# Pairing a minibinder with a strand of a FAS1 domain

An exposed β-strand poses a double chemical problem. Its backbone needs hydrogen-bond partners to replace water, while its side chains present very different surfaces, here ranging from tyrosine rings and isoleucines to glutamine and arginine. The target is a FAS1 domain-containing protein from Neoptera, possibly just one domain of it, and the binder has 72 residues. All structures are computed, and every effect on binding comes from a calculated assessment of the interface rather than an experiment.

Target sequence: MFPLPVGDIVQTLQSDRERKFTTFLRLIFGAGMAETLQGSKTFTLFAPTERAFSTMSATDVAKLVEDKRAAREMVLRHLLAGTLYTAGMRYYQIRNSMLDEKILTFSKQGGKVKVNNVPISTQNIPSTNGVIHVIESLL

Starting binder: MTVTFKGAELDIIEDEEKGTVEIVVIDKKGRKLIIKFLKKDAEIIPYIDKDGVPIVTITFKDGDVLTLRFVQ

Predicted starting complex, target first:
Amino acid sequence: MFPLPVGDIVQTLQSDRERKFTTFLRLIFGAGMAETLQGSKTFTLFAPTERAFSTMSATDVAKLVEDKRAAREMVLRHLLAGTLYTAGMRYYQIRNSMLDEKILTFSKQGGKVKVNNVPISTQNIPSTNGVIHVIESLL
Amino acid sequence: MTVTFKGAELDIIEDEEKGTVEIVVIDKKGRKLIIKFLKKDAEIIPYIDKDGVPIVTITFKDGDVLTLRFVQ
Repeated sequence: MFPLPVGDIVQTLQSDRERKFTTFLRLIFGAGMAETLQGSKTFTLFAPTERAFSTMSATDVAKLVEDKRAAREMVLRHLLAGTLYTAGMRYYQIRNSMLDEKILTFSKQGGKVKVNNVPISTQNIPSTNGVIHVIESLL
Repeated sequence: MTVTFKGAELDIIEDEEKGTVEIVVIDKKGRKLIIKFLKKDAEIIPYIDKDGVPIVTITFKDGDVLTLRFVQ
């Protein structure tokens, strides 16, 4: 039995009680992509937490958030068109991300799933327009 | 033998009951290449090369090697 979604992808990230997605939400809005992620198309989002951004200086994060093109590219390389729950993942897969020319690779061994060799820390968070998988490193 | 795909997607599917592996490549036009064999007959090594290109190397017990490259 799947839990009921909180809302769309953006609403789901905003509802996080630990506020783990503050930086990534700033990127979504800075990229001008909030409307896209709240629309009728379905997505799989590999959502980086605040820990994922800890390797960047505060200055570099601020520059990224203010650079619409760079923010857009960061958001797009974390997106896959359509819904991919971990039950649908195979031993190994190659998919195109929504960023042109950026490939996502998936591996699944013993229930442990990775995207671009980054472990998925929390999998299968439902939204009304897709699914969110949480990662602790940037793709 | 090396085959290069541009913009293609890949699934490697294991069937534990049958002991088989199925490699499915779907090109950007939706055409499929399917390779199926017994898991015990080959070693499958997926990796990313130095240029960021995903590679799958399949080495069969008879010594045949198939290398699949997935470029943009």

In the starting model, the binder's second strand (including residues 9 to 14) runs along target residues Arg90 to Arg95, pairing through the backbones of Leu10 and Ile12. Each variant is made from and compared with the incumbent, the best design so far. All substitutions are in the binder.

## Glu9Tyr + Asp11Glu + Gln72Lys

This variant scores far below the starting design and yields no reliable complex. Binder Glu9 and Asp11 both formed salt bridges with target Arg95, while the terminal Gln72 lay against target Glu101 and Ile103. One acid is removed and the other lengthened, but the three effects cannot be separated.

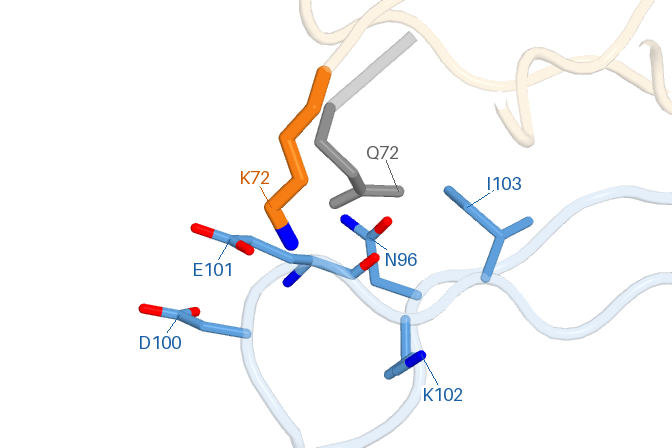
Gln72Lys near target Glu101, Lys102 and Ile103, with the old side chain gray, the new one orange and target residues blue. These views use one predicted model apiece and draw its polar contacts as dashes; a bond that most other predictions lack is treated as absent in the text.

## Val56Glu

The modelled interface deteriorates sharply. Val56, on the binder's sixth strand, only grazed target Tyr92, whereas glutamate presses against it. A carboxylate probably pays heavily for losing water there, and new hydrogen bonds from binder Glu9 and Gln72 do not compensate.

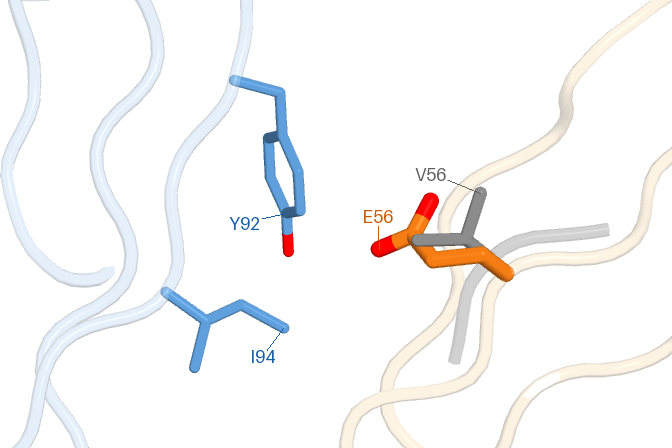
Val56Glu beside target Tyr92 and Ile94.

## Glu9Tyr + Leu10Met + Ile12Tyr

Predicted affinity falls steeply, and the binder's placement becomes uncertain. Leu10 rested on target Tyr92 and Ile94, and Ile12 on Tyr91 and Tyr92. Reshaping both may disturb strand pairing, though Glu9 changes too.

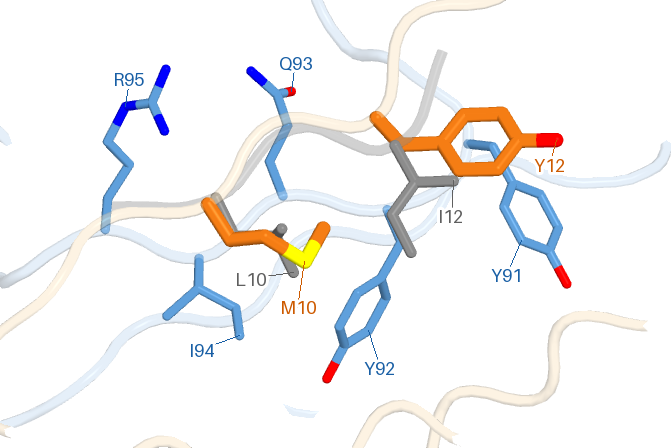
Leu10Met and Ile12Tyr along target Tyr91 to Arg95.

## Glu9Val

This substitution is predicted to be tolerated, with little net change, and the incumbent stays. Valine still touches target Arg95 but cannot form a salt bridge, so that charge pair appears dispensable. Binder Gly7 loses its hydrogen bond to target Asn96, while Gln72 gains one to the backbone of target Glu101.

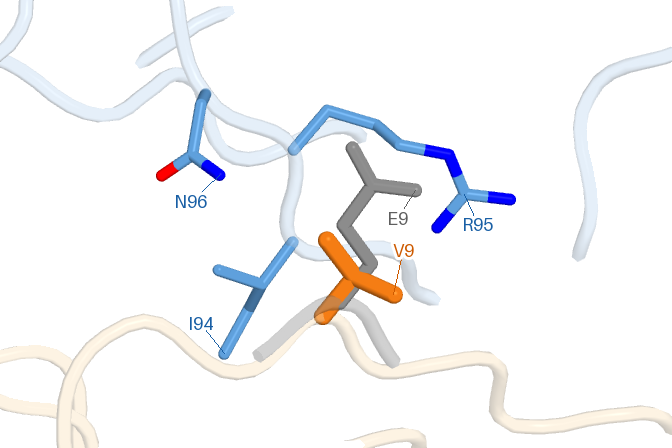
Glu9Val near target Ile94, Arg95 and Asn96.

## Glu9Lys + Ile12Glu + Val71Ile

The variant comes out far behind in the prediction, without a dependable pose. Lysine could repel target Arg95, and glutamate puts charge where Ile12 covered the target's tyrosines. Val71 made only marginal contact with target Ile103. No single cause is isolated.

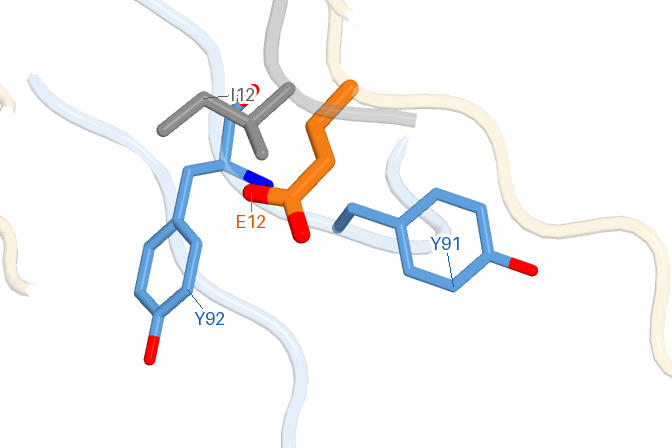
Ile12Glu beside target Tyr91 and Tyr92.

## Glu14Gly + Val56Arg + Phe70Gly

These substitutions are predicted to be severely damaging, leaving no trustworthy docking. Glycines remove the side chains that met target Tyr91 (Glu14) and Ile94 (Phe70), and may destabilize the binder's strands. Arginine also introduces a bulky charge near target Tyr92.

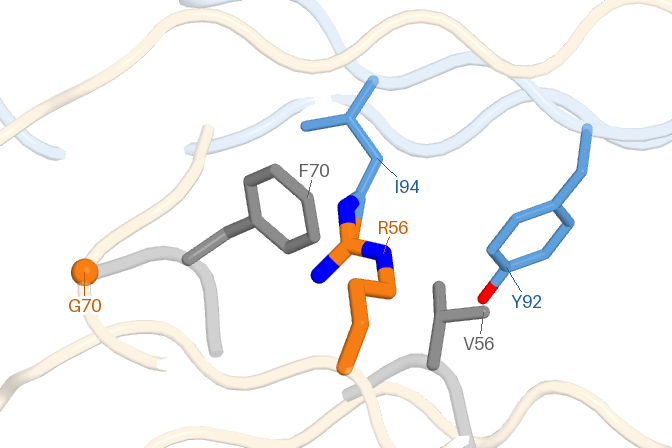
Val56Arg and Phe70Gly near target Tyr92 and Ile94.

## Asp11Tyr

Predicted affinity drops a long way. Asp11 hydrogen-bonded to target Gln93 and paired with the charge of Arg95. Tyrosine touches both and hydrogen-bonds to Arg95, but offers no countercharge. Backbone bonds from binder Leu10 to Arg95 and from Ile12 to target Tyr91 also disappear, suggesting that the strand sits less well.

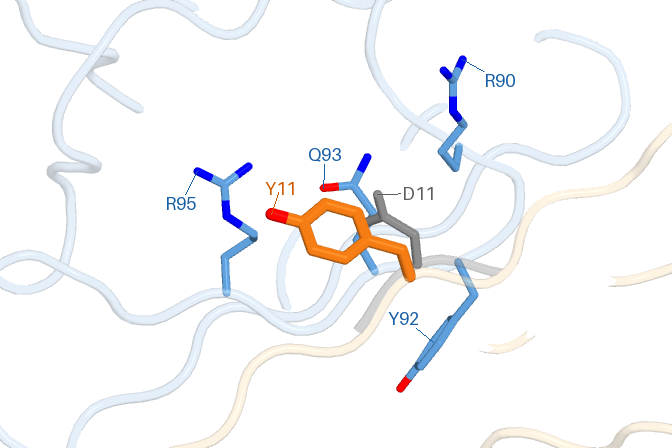
Asp11Tyr among target Arg90, Gln93 and Arg95.

## Glu9His + Leu10Trp + Ile12Glu

The result scores well below the incumbent, and no binding mode is clear. Tryptophan may be too large for Leu10's place against target Tyr92 and Ile94, and glutamate again replaces a hydrophobic contact. Both explanations remain guesses in a triple substitution.

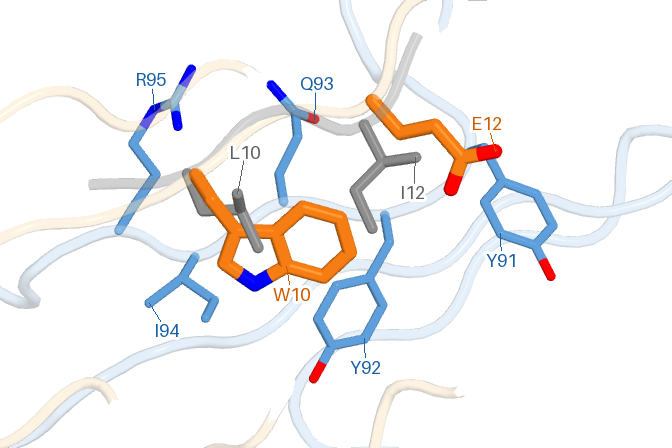
Leu10Trp and Ile12Glu by target Tyr91 to Arg95, with the variant laid onto the earlier design's pose.

## Glu9Ser

The modelled interface is essentially unchanged, and the incumbent is kept. Like valine, serine stays against target Arg95 without a salt bridge. Since both a nonpolar and a polar residue serve, position 9 seems permissive, perhaps because Asp11 still pairs with the arginine.

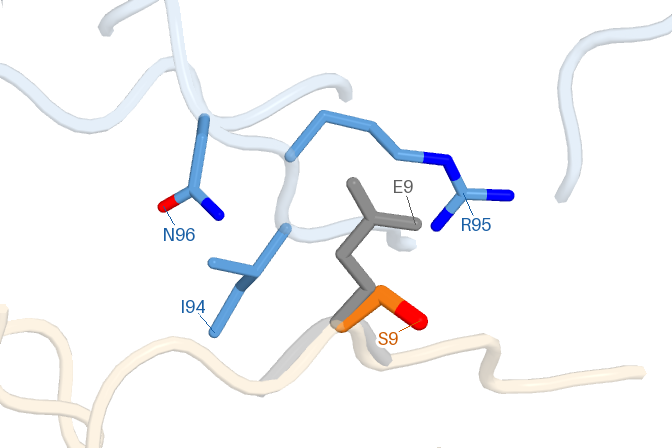
Glu9Ser next to target Arg95 and Asn96.

## Leu10Asn + Ile12Trp + Gln72Ser

This combination lands far behind in the prediction, with its position on the target unresolved. Asparagine makes position 10 polar, tryptophan may crowd target Tyr91 and Tyr92, and serine shortens the terminal side chain. Their individual costs are unknown.

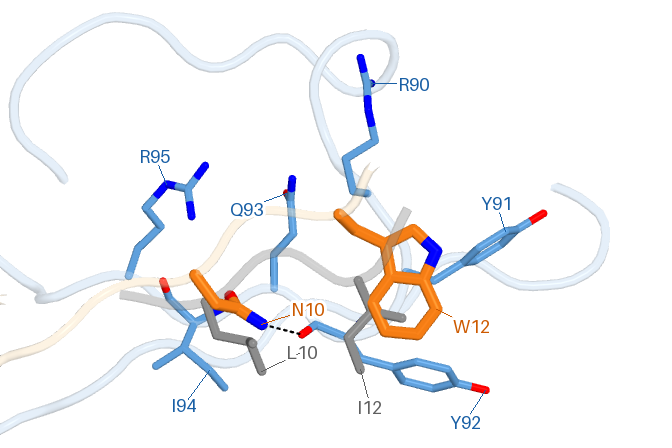
Leu10Asn and Ile12Trp along target Arg90 to Arg95.

## Gly7Val + Glu9Gln + Phe70His

The modelled interface deteriorates greatly. Position 7, in a loop, loses its backbone bond to target Asn96, and Gln9 keeps contact with Arg95 without the salt bridge. His70 meets target Ile103 in place of Ile94, while binder Gln72 leaves Ile103. Given position 9's tolerance, the other two substitutions are likelier causes.

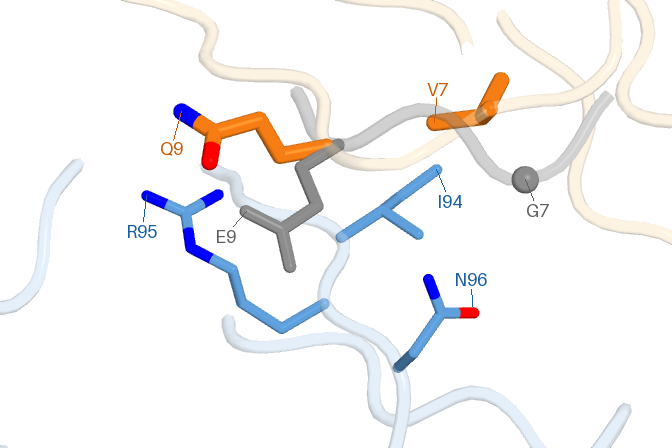
Glu9Gln and Gly7Val near target Arg95 and Asn96.

## Glu14Phe

Predicted affinity rises, and this variant becomes the incumbent. Both side chains lie against target Tyr91, but a nonpolar ring plausibly covers a tyrosine better than a water-seeking carboxylate does. Binder Gln72 also gains a hydrogen bond to the backbone of target Glu101.

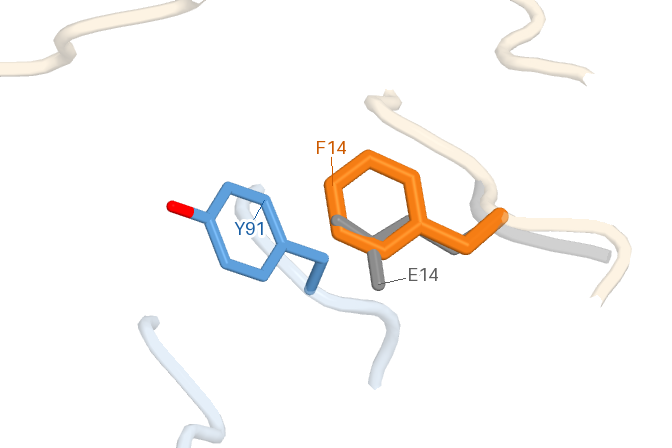
Glu14Phe against target Tyr91.

## Leu10Ser + Asp11Asn + Ile48Gln

This set scores far below the new incumbent. Ser10 keeps its backbone bonds but no longer reaches target Tyr92. Asn11 hydrogen-bonds to target Gln93 and Arg95, yet the arginine loses its salt bridges to both positions 9 and 11, and Ile12 loses its backbone bond to target Tyr91. Gln48's new hydrogen bond to target Thr105 apparently cannot offset this.

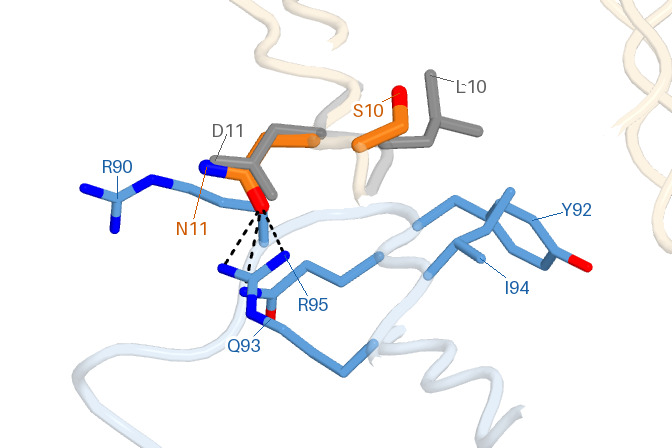
Leu10Ser and Asp11Asn near target Tyr92, Gln93, Ile94 and Arg95.

## Asp11Leu

The substitution is predicted to be highly damaging. Leucine contacts target Arg90 and Gln93 but supplies neither aspartate's hydrogen bond nor its salt bridge, and binder Leu10 loses its backbone bond to Arg95. Nonpolar contact seems a poor exchange in this polar patch.

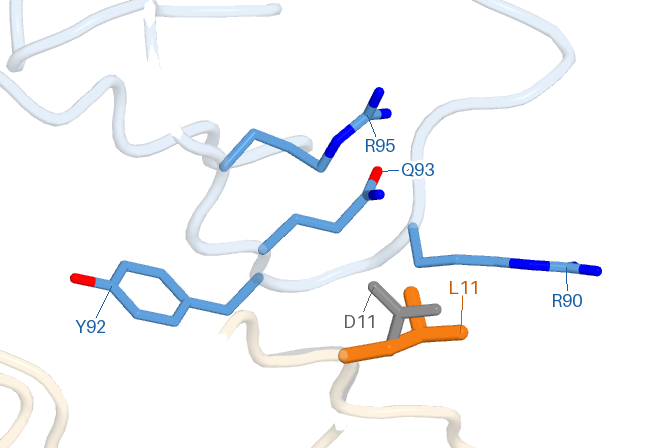
Asp11Leu among target Arg90, Gln93 and Arg95.

## Leu10Ala

Predicted affinity falls. Alanine preserves the backbone bonds and still touches target Ile94, but is too short for Tyr92. Binder Val56 also loses contact with that ring, and Glu9 loses its salt bridge. Leucine therefore seems to contribute packing beyond what strand pairing provides.

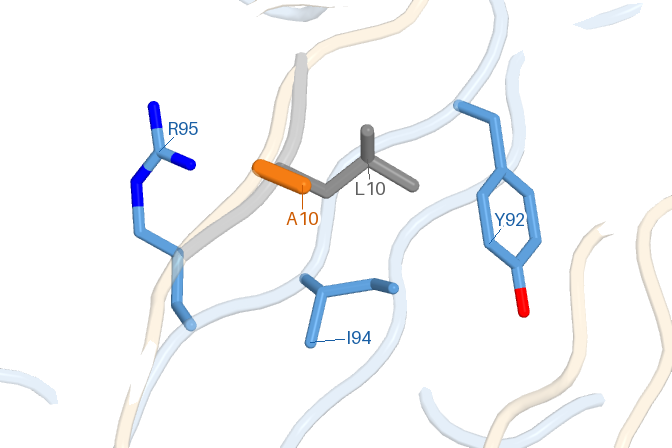
Leu10Ala near target Tyr92, Ile94 and Arg95.

## Phe14Met + Thr57Lys + Gln72Asn

The modelled interface improves, and all three substitutions carry forward. Met14 keeps a nonpolar contact with target Tyr91, while position 57 has no persistent target contact before or after. Asn72 retains the hydrogen bond to target Glu101's backbone but withdraws from Lys102 and Ile103, and binder Asp11 now touches target Arg90. These contacts do not clearly explain the gain, and no single substitution can be credited.

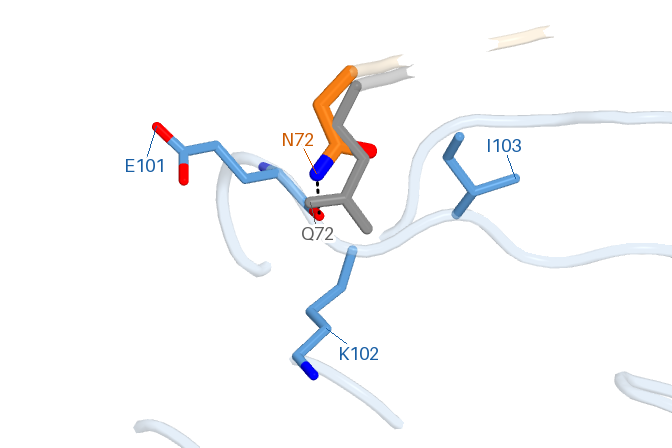
Gln72Asn beside target Glu101, Lys102 and Ile103.

## Asn72His

This variant comes out level in the prediction, so Asn72 stays. Histidine gives up the hydrogen bond to target Glu101 but still rests against it and reaches Ile103. The exchange appears roughly even at this chain end.

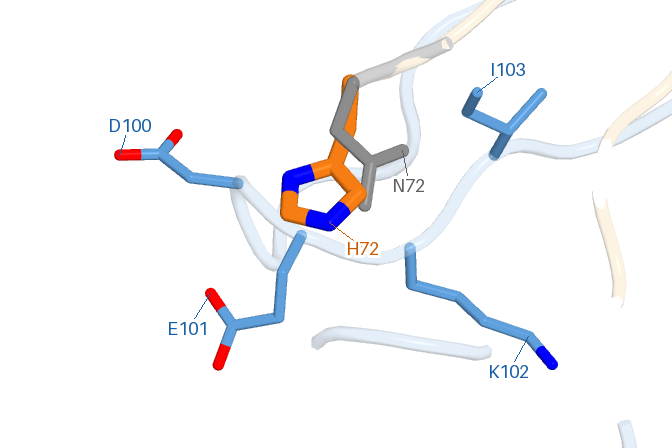
Asn72His near target Glu101 and Ile103.

## Asp11Leu, revisited

On the current incumbent, leucine again scores far below aspartate. The hydrogen bond to target Gln93, the salt bridge to Arg95 and Leu10's backbone bond to Arg95 all vanish. Binder Glu9 gains hydrogen bonds to target Asn96, as it did before, without rescuing the variant.

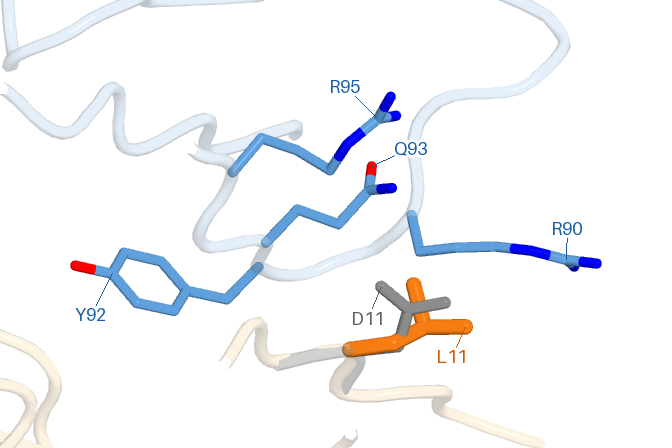
Asp11Leu near target Arg90, Gln93 and Arg95.

## Leu10Val

The modelled interface deteriorates. Valine suits β-strands and keeps both the backbone bonds and the contact with target Ile94, but like alanine it misses Tyr92. Reach appears to matter as well as hydrophobicity.

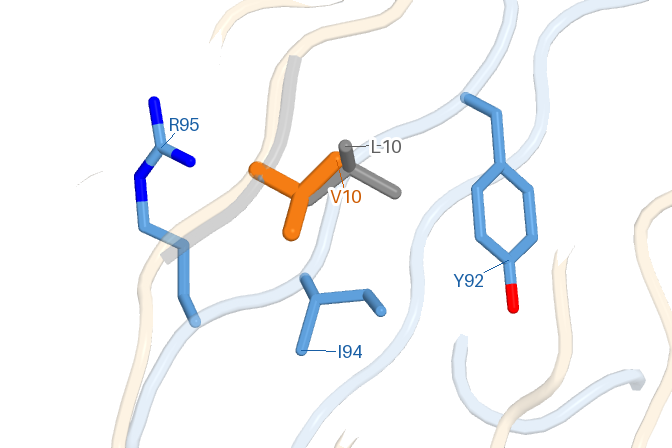
Leu10Val beside target Tyr92 and Ile94.

## The resulting design and what the target wants

The best design overall is the starting binder with Glu14Met + Thr57Lys + Gln72Asn. It scores far above the start, and its interface is predicted with confidence.

Final binder: MTVTFKGAELDIIMDEEKGTVEIVVIDKKGRKLIIKFLKKDAEIIPYIDKDGVPIVKITFKDGDVLTLRFVN

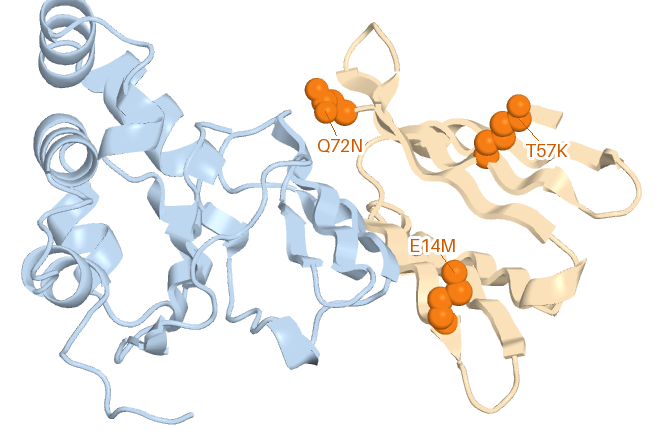
The final complex, with the target pale blue, the binder pale orange and side chains that differ from the start as orange spheres.

The predictions favor a binder strand that pairs with the target's backbone and matches each neighboring surface chemically. Binder position 10 wants leucine, which spans target Tyr92 and Ile94. Position 11 wants aspartate, a short acid that engages both target Gln93 and Arg95. At position 14, a sizeable nonpolar side chain suits target Tyr91: phenylalanine helps alone, and methionine works in combination.

Binder Ile12 and Phe70 look worth keeping for their hydrophobic contacts, though they were only replaced alongside other residues. Ile13, Pro46 and Pro54 also touch the target but are untested. There is more freedom at position 9, which accepts valine or serine, and at position 72, which accepts asparagine or histidine.

The models argue against shortening Leu10, trading Asp11 for a large uncharged residue, or placing a charge at position 56 beside target Tyr92. New hydrogen bonds elsewhere do not make up for these changes.